The target was the nucleoid-associated protein DCK95_05025 from Anaerolineae.

Target sequence: MARGQKGLMDSENLMGQMREMQEHLKVAQKELEKEEISADVRGGAIKITFTGAQECKSVEIDPELLKTLDAAALEGLMMDVINKGLDRVRKHTMKKLGPISGMGR

Starting nanobody, numbered sequentially: QVQLQESGGGLVQAGDSLRLSCAASGRNIIILQMGWFRQAPGKEREFVAGIIWSDGITHYADFVKGRFTISRDNVKNTVYLQMNSLKPEDTAVYYCAAIIIQLIGGRLILSLYWGQGTQVTVSS

Structure prediction before any mutation:
Amino acid sequence: MARGQKGLMDSENLMGQMREMQEHLKVAQKELEKEEISADVRGGAIKITFTGAQECKSVEIDPELLKTLDAAALEGLMMDVINKGLDRVRKHTMKKLGPISGMGR
Amino acid sequence: QVQLQESGGGLVQAGDSLRLSCAASGRNIIILQMGWFRQAPGKEREFVAGIIWSDGITHYADFVKGRFTISRDNVKNTVYLQMNSLKPEDTAVYYCAAIIIQLIGGRLILSLYWGQGTQVTVSS
Repeated sequence: MARGQKGLMDSENLMGQMREMQEHLKVAQKELEKEEISADVRGGAIKITFTGAQECKSVEIDPELLKTLDAAALEGLMMDVINKGLDRVRKHTMKKLGPISGMGR
Repeated sequence: QVQLQESGGGLVQAGDSLRLSCAASGRNIIILQMGWFRQAPGKEREFVAGIIWSDGITHYADFVKGRFTISRDNVKNTVYLQMNSLKPEDTAVYYCAAIIIQLIGGRLILSLYWGQGTQVTVSS
């Protein structure tokens, strides 16, 4: 009767392990909320900053670039920089959570 | 949405082998652990085998130790159960289970997911 090896899939302690993982996940979430991830287009002329929790913290537009754009061009660049920023946040989050996958042993 | 797709069940004779597979799919997921449970008619669902995704450490129920082997393919997000020396008492529906974090709108959601089950029948 070898029951010494622990794993999440043991049905008798499954809910306890889920709670432990949930506690670690809350810590990771709080860290993400404090982290800043940025993206830019046009060589930094438009820069957007998100938190790790996908909240936009700032948008910076070079006034000289703005003088050269109509609304359609600006809309395209904003869509590009927003999507680039959100993709960077997603990738950062997935990388940060790699170590957490082992904490349920 | 997160989905678990099982395959590999069937009807075999005592002493035969089967290999079950279960692939996890979904957007922005991190698998923490995967495993297998089974449920025979009139019985409660019981743990068979599990694997911790990050390091591949495995765990087995006492009744299957030595006959079954759990393994994973990190690239395919797939867990396998190799079942050797099958006995009639192994007859059950086998369920894949996974503990997965999903990123939704900047939030981290931890959930337990189940497959639909695959029938394994071992005749005398």

All structures and changes in binding were predicted by computation, and none was measured.

The I109R/L110I variant was one to drop, predicted to bind worse than the starting design. Binder position 109, in CDR3, only grazed target L25 with either side chain. Isoleucine at 110 kept target M21 and Q22 but exchanged M18 for L25. Its earlier branching may have fitted this helix less well, although the two mutations were not separated.

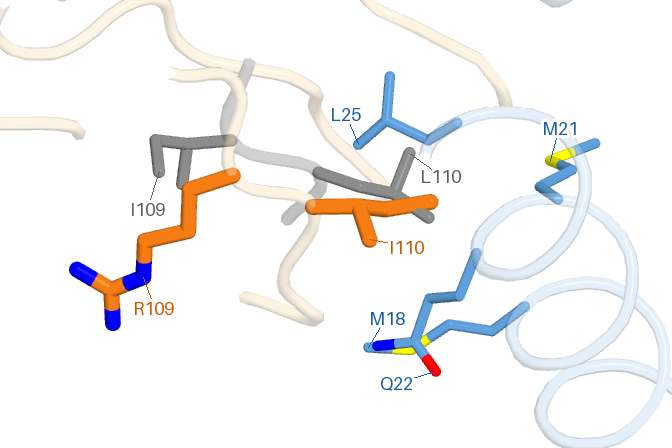
I109R/L110I, with old side chains in gray, new ones in orange, and target M18, M21, Q22 and L25 in blue. Throughout, dashed lines are the polar contacts of just the one model drawn; the discussion ignores those that don't recur across predictions.

I52L/L108T appeared to impair predicted binding severely. Binder I52 had rested against target R105, and binder L108 against target L25, Q29 and L97. The variant could not be placed reliably, but a small polar threonine would plausibly be a poor partner for those leucines.

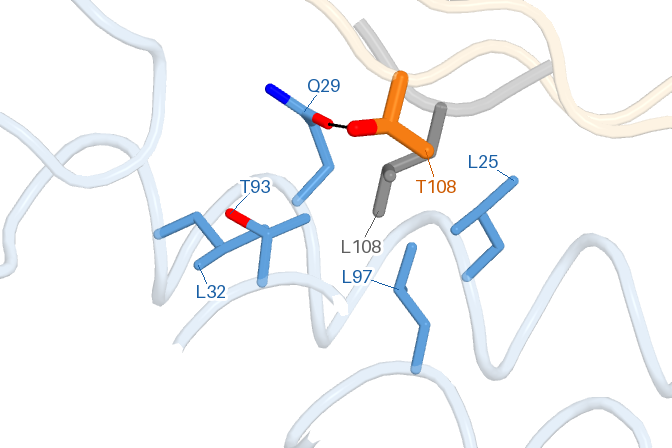
L108T among target L25, Q29, L32, T93 and L97.

Predicted affinity following N28L/I99P turned out higher, and this variant became the current lead. In CDR1, leucine lay against target R90 as asparagine had. In CDR3, proline kept target L8 and M18 while giving up M9. The contacts did not explain the gain; proline may have stiffened the loop, but neither mutation was tested alone.

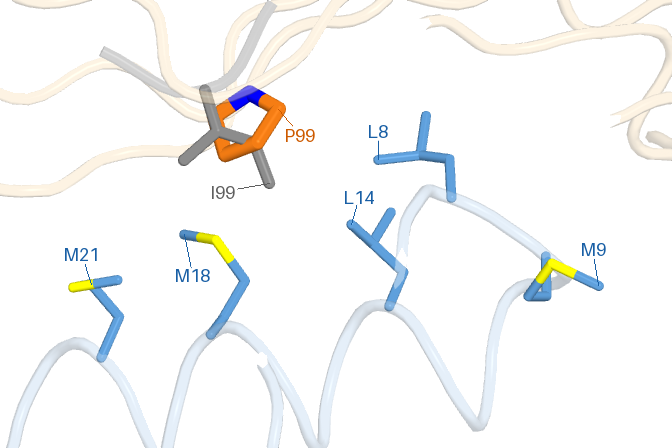
I99P near target L8, M9 and M18.

With S54T introduced into the current lead, binding was expected to stay about the same. Serine in CDR2 had skimmed target S101 and G102, and threonine settled more closely against S101. The extra methyl group brought no evident benefit and was not retained.

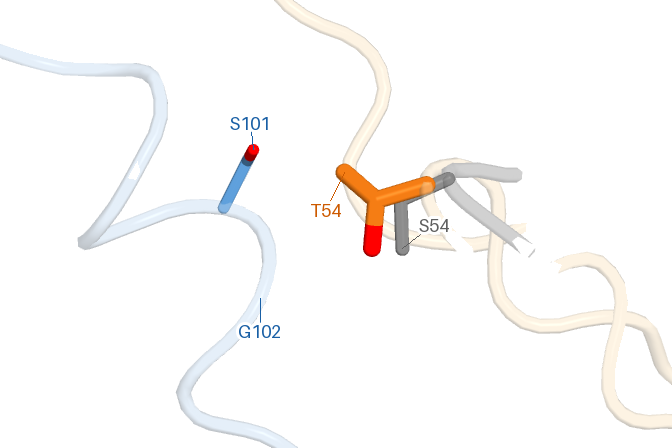
S54T beside target S101 and G102.

I52D was best regarded as neutral for predicted binding and was set aside. Isoleucine had leaned on target G7, whereas aspartate only brushed target L8. Tolerance of a charge suggested that little depended on hydrophobic burial here.

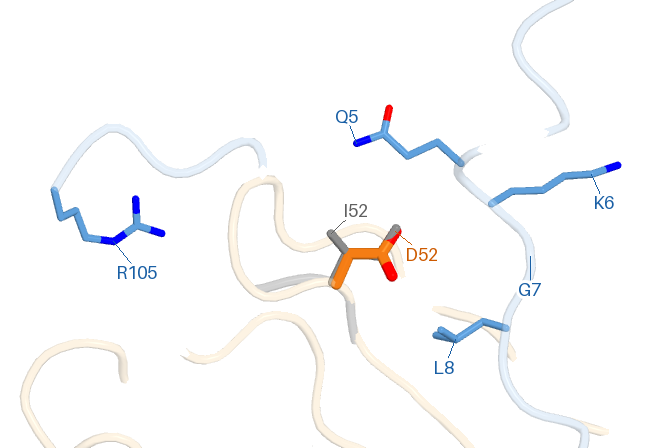
I52D near target G7, L8 and R105.

The L110V variant was discarded, with far worse predicted binding. Valine still met target M18, M21, Q22 and L25, and added a backbone hydrogen bond to Q22. However, the binder shifted, and its framework residue F47 lost target M9. The shorter side chain may have preserved local packing at the expense of the wider fit.

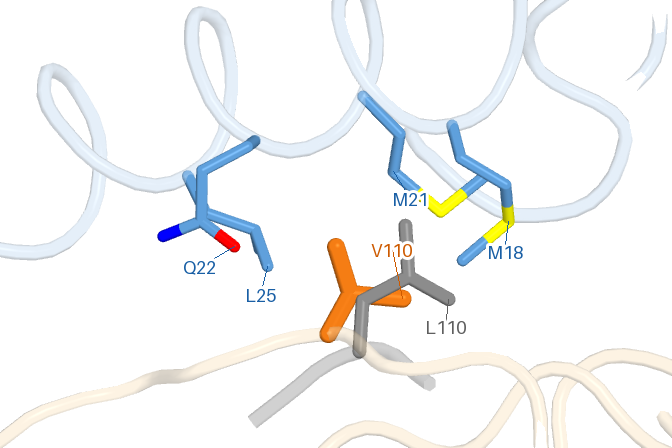
L110V against target M18, M21, Q22 and L25.

D55N/L103V/L110I appeared to weaken modelled binding greatly. In the current lead, binder D55 had only slight contact with target R105, L103 lay on target R90 and T93, and L110 covered the target helix from M18 to L25. No dependable arrangement emerged for the variant. A β-branched residue at 110 again accompanied a loss, without being its proven cause.

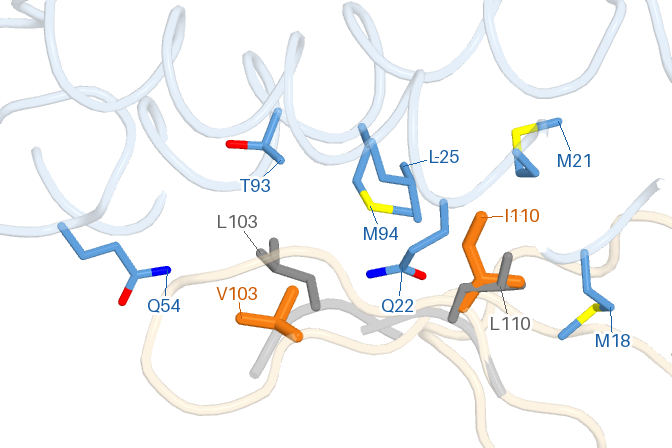
L110I and L103V, overlaid on the earlier design's pose, with target M18, M21, Q54 and T93.

Computed affinity after S54Y/L103H came out lower. Tyrosine reached target G98 and P99, while histidine left target R90 and T93 to hydrogen-bond with target Q54. Among other rearrangements, binder I30 lost target L97 and binder L32 lost target M21. The new contacts perhaps failed to repay this hydrophobic packing.

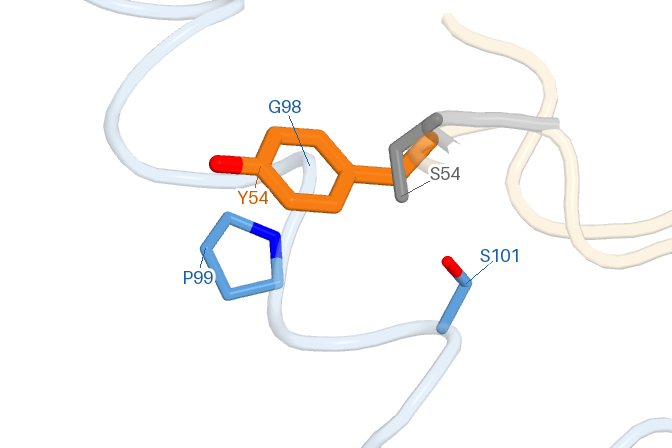
S54Y near target G98, P99 and S101, with the old binder overlaid on the new pose.

When I30L was introduced, predicted binding held about level, and isoleucine was kept. It had touched target M94, L97 and S101, whereas leucine retained only L97. An aliphatic contact with that leucine may have been sufficient.

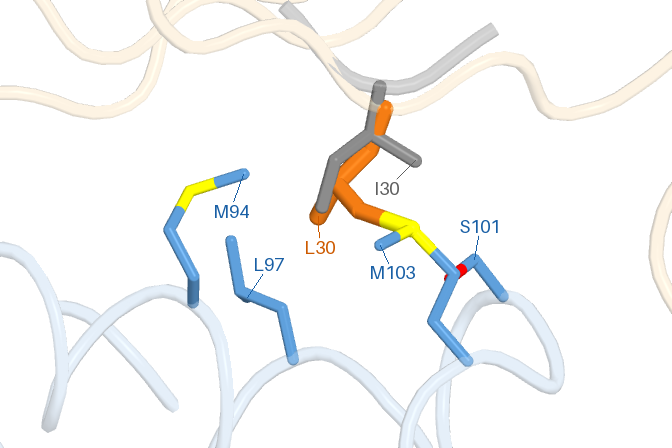
I30L beside target M94, L97 and S101.

L28S/I30N/L108V amounted to a large downgrade in predicted binding, and the model settled on no trustworthy complex. Binder L28 had contacted target R90, I30 the patch around target M94, and L108 target L25, L32 and L97. Removing nonpolar surface from two loops at once probably undermined their hold on the helices.

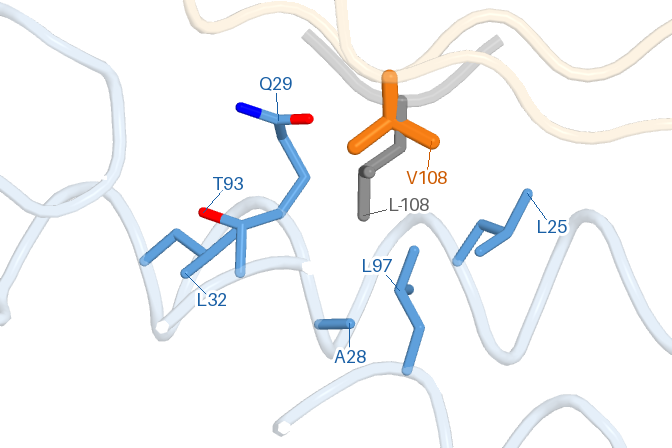
L108V, overlaid on the earlier design's pose, with target L25, L32 and L97.

The L103N/G105Q variant brought neither gain nor loss in predicted binding and was not adopted. Asparagine traded packing against target R90 and T93 for a hydrogen bond to target Q54, while position 105 stayed at the fringe of target A53 and Q54. The polar bond, with new packing elsewhere, may have balanced the loss.

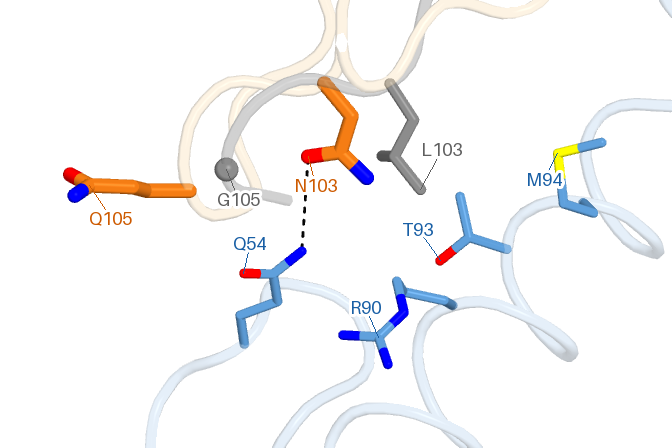
L103N/G105Q near target Q54, R90, T93 and M94.

L108V alone appeared to impair modelled binding. Valine kept target L25 and L97 and the backbone hydrogen bond to target Q29, but no longer reached target L32. This leucine-lined pocket seemed to need the length of the original side chain.

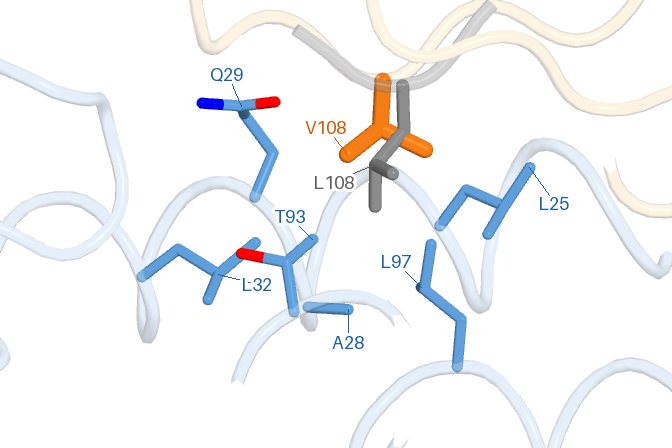
L108V among target L25, Q29, L32 and L97.

Predicted affinity following G106N proved lower. The backbone hydrogen bond to target Q29 survived, but the binder moved, separating its L103 from target T93 and its L108 from target L32. Glycine may have allowed a loop shape that seated both neighbours.

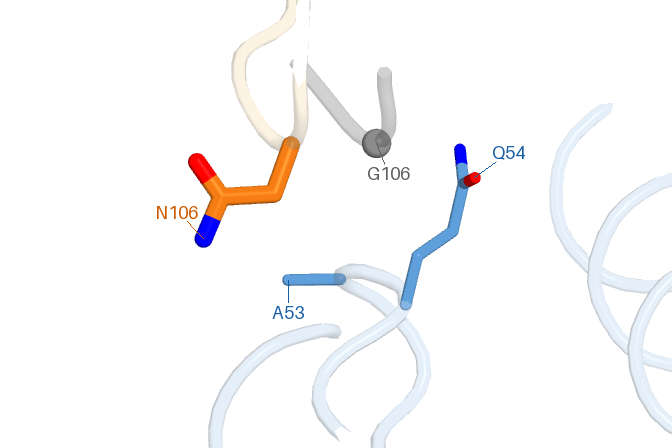
G106N beside target A53 and Q54.

With I52P/S111G in the binder, binding was expected to change little, and neither mutation was carried forward. Proline gave up target G7 and found no stable partner, while position 111 remained marginally in touch with target M18. Neither original side chain seemed essential.

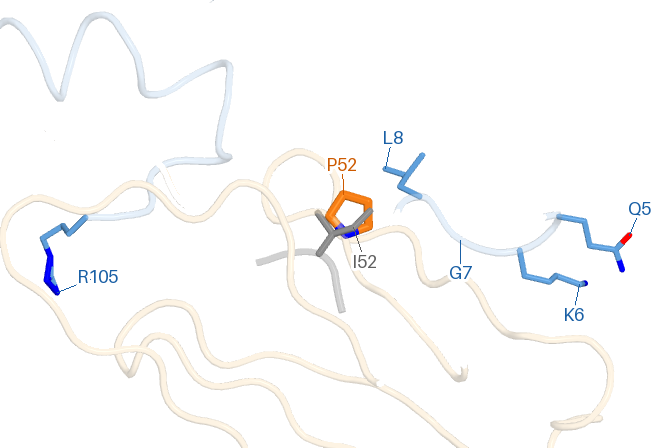
I52P near target G7, L8 and R105.

I30P/P99G/L103F counted as a major setback for predicted binding. The replaced residues had contacted the target around L97, M18 and T93, respectively, and the variant had no reliable placement. Proline might have distorted CDR1, or glycine loosened CDR3, but the individual effects were unresolved.

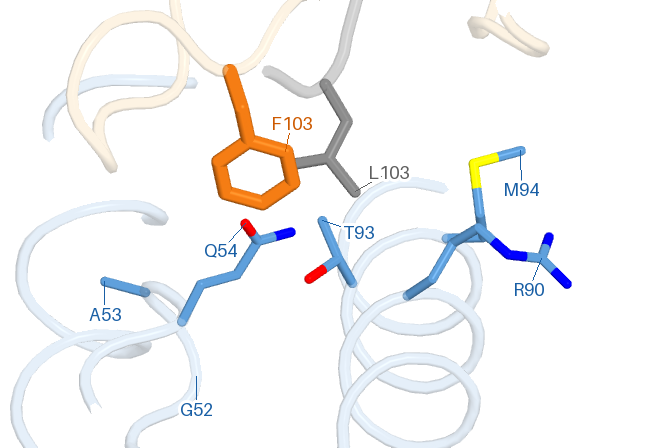
L103F among target Q54, R90, T93 and M94.

The L108F variant was rejected as a weaker predicted binder. Phenylalanine kept target L25, L32 and L97 and the backbone bond to target Q29, and also reached target T93, so lost contacts were not the explanation. Together with L108V, it suggested a pocket matched to the size and shape of leucine.

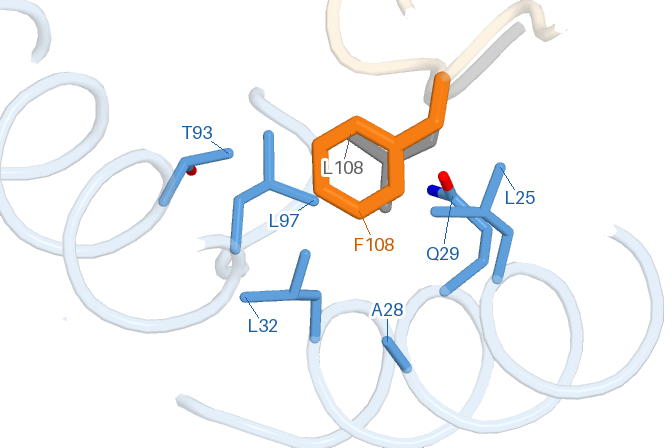
L108F among target L25, L32, T93 and L97.

G105Y/G106W/L110F appeared to damage computed binding heavily. Tyrosine scarcely met target A53, tryptophan added a main-chain hydrogen bond to that residue, and phenylalanine kept the partners of L110. Yet the binder shifted and its L108 lost target L25, suggesting that the added aromatic bulk could not be accommodated in place.

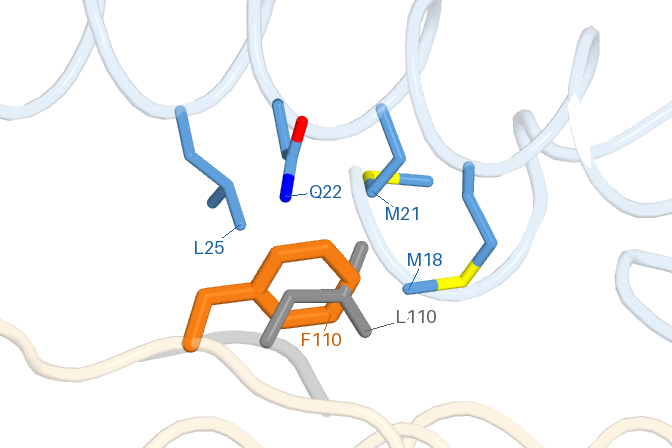
L110F against target M18, M21, Q22 and L25.

Predicted affinity following L28D/G35Y/L103Y turned out higher, making this the current lead. Aspartate formed a salt bridge with target R90, which leucine could only lie against, and also touched target M94. Y35 packed against target L8 and L14, where glycine had hardly reached L8. Y103 kept target R90 and T93, added target L32, Q54 and M94, and hydrogen-bonded to Q54 and the backbone of target G52. Tyrosine thus combined the packing of leucine with the polar bonding seen for histidine and asparagine. All three mutations were plausible contributors, and none was isolated.

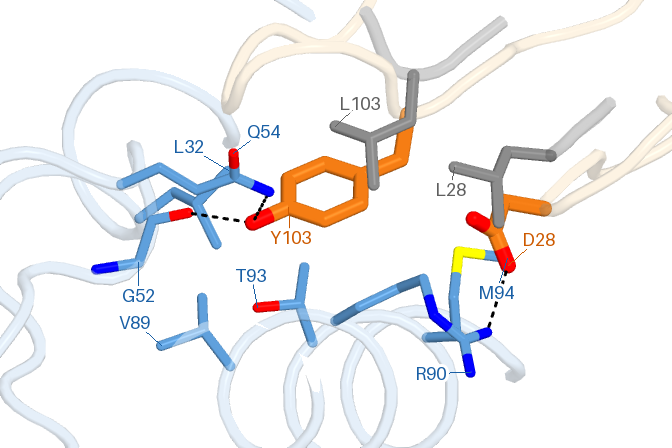
L103Y and L28D with target L32, G52, Q54, R90, T93 and M94.

With S111V added to that lead, binding was predicted to improve, and the mutation was kept. Valine, like serine, made only glancing contact with target M18, so the contacts left the gain unexplained. Its preference for an extended backbone may have steadied CDR3.

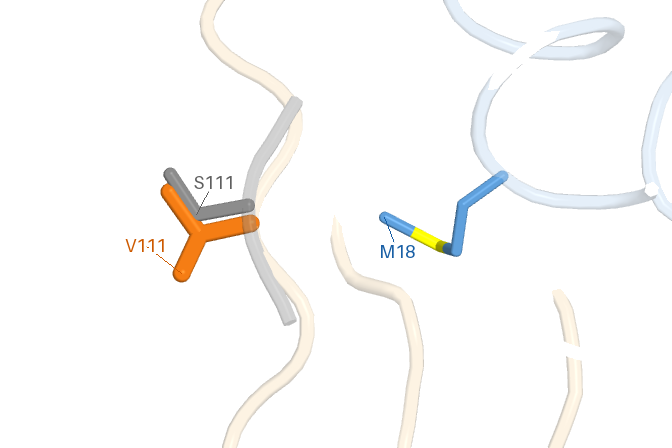
S111V beside target M18.

The best design overall carried N28D/G35Y/I99P/L103Y/S111V and was predicted to bind far better than the starting nanobody, with a confidently modelled interface.

Final sequence: QVQLQESGGGLVQAGDSLRLSCAASGRDIIILQMYWFRQAPGKEREFVAGIIWSDGITHYADFVKGRFTISRDNVKNTVYLQMNSLKPEDTAVYYCAAPIIQYIGGRLILVLYWGQGTQVTVSS

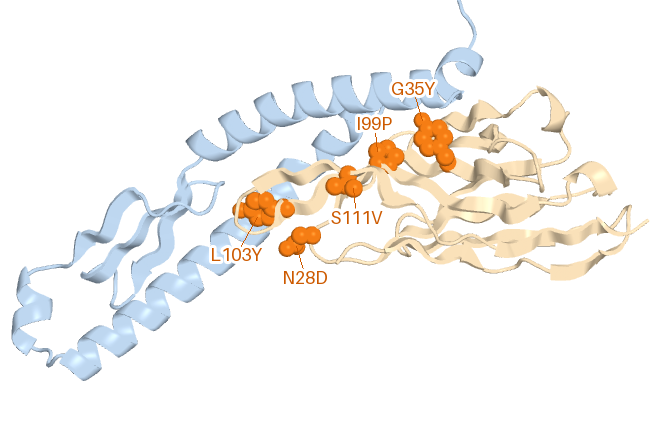
The final complex, with the target in pale blue, the binder in pale orange and side chains that differ from the start as orange spheres.

For this target, the predictions favored closely fitted hydrophobic side chains along its methionine- and leucine-rich helices. Leucine was preferred at binder 108, against target L25, A28, L32 and L97, and at binder 110, against target M18, M21 and Q22. Glycine was preferred at binder 106, whose backbone bonded to target Q29. Binder 30 accepted either isoleucine or leucine beside target L97.

Around this core, the predictions favored three binder residues as a group: Y103 for packing and hydrogen bonds near target Q54, Y35 against target L14, and D28 beside target R90, although its salt bridge did not persist in the final model. Binder P99 and V111 also belonged to the favored design, possibly as supports for CDR3, while binder 52 and 54 tolerated some change without benefit. The changes to avoid were shrinking or enlarging binder L108, shortening L110 and replacing G106, along with combinations that stripped nonpolar surface from the loops or crowded CDR3 with aromatic rings.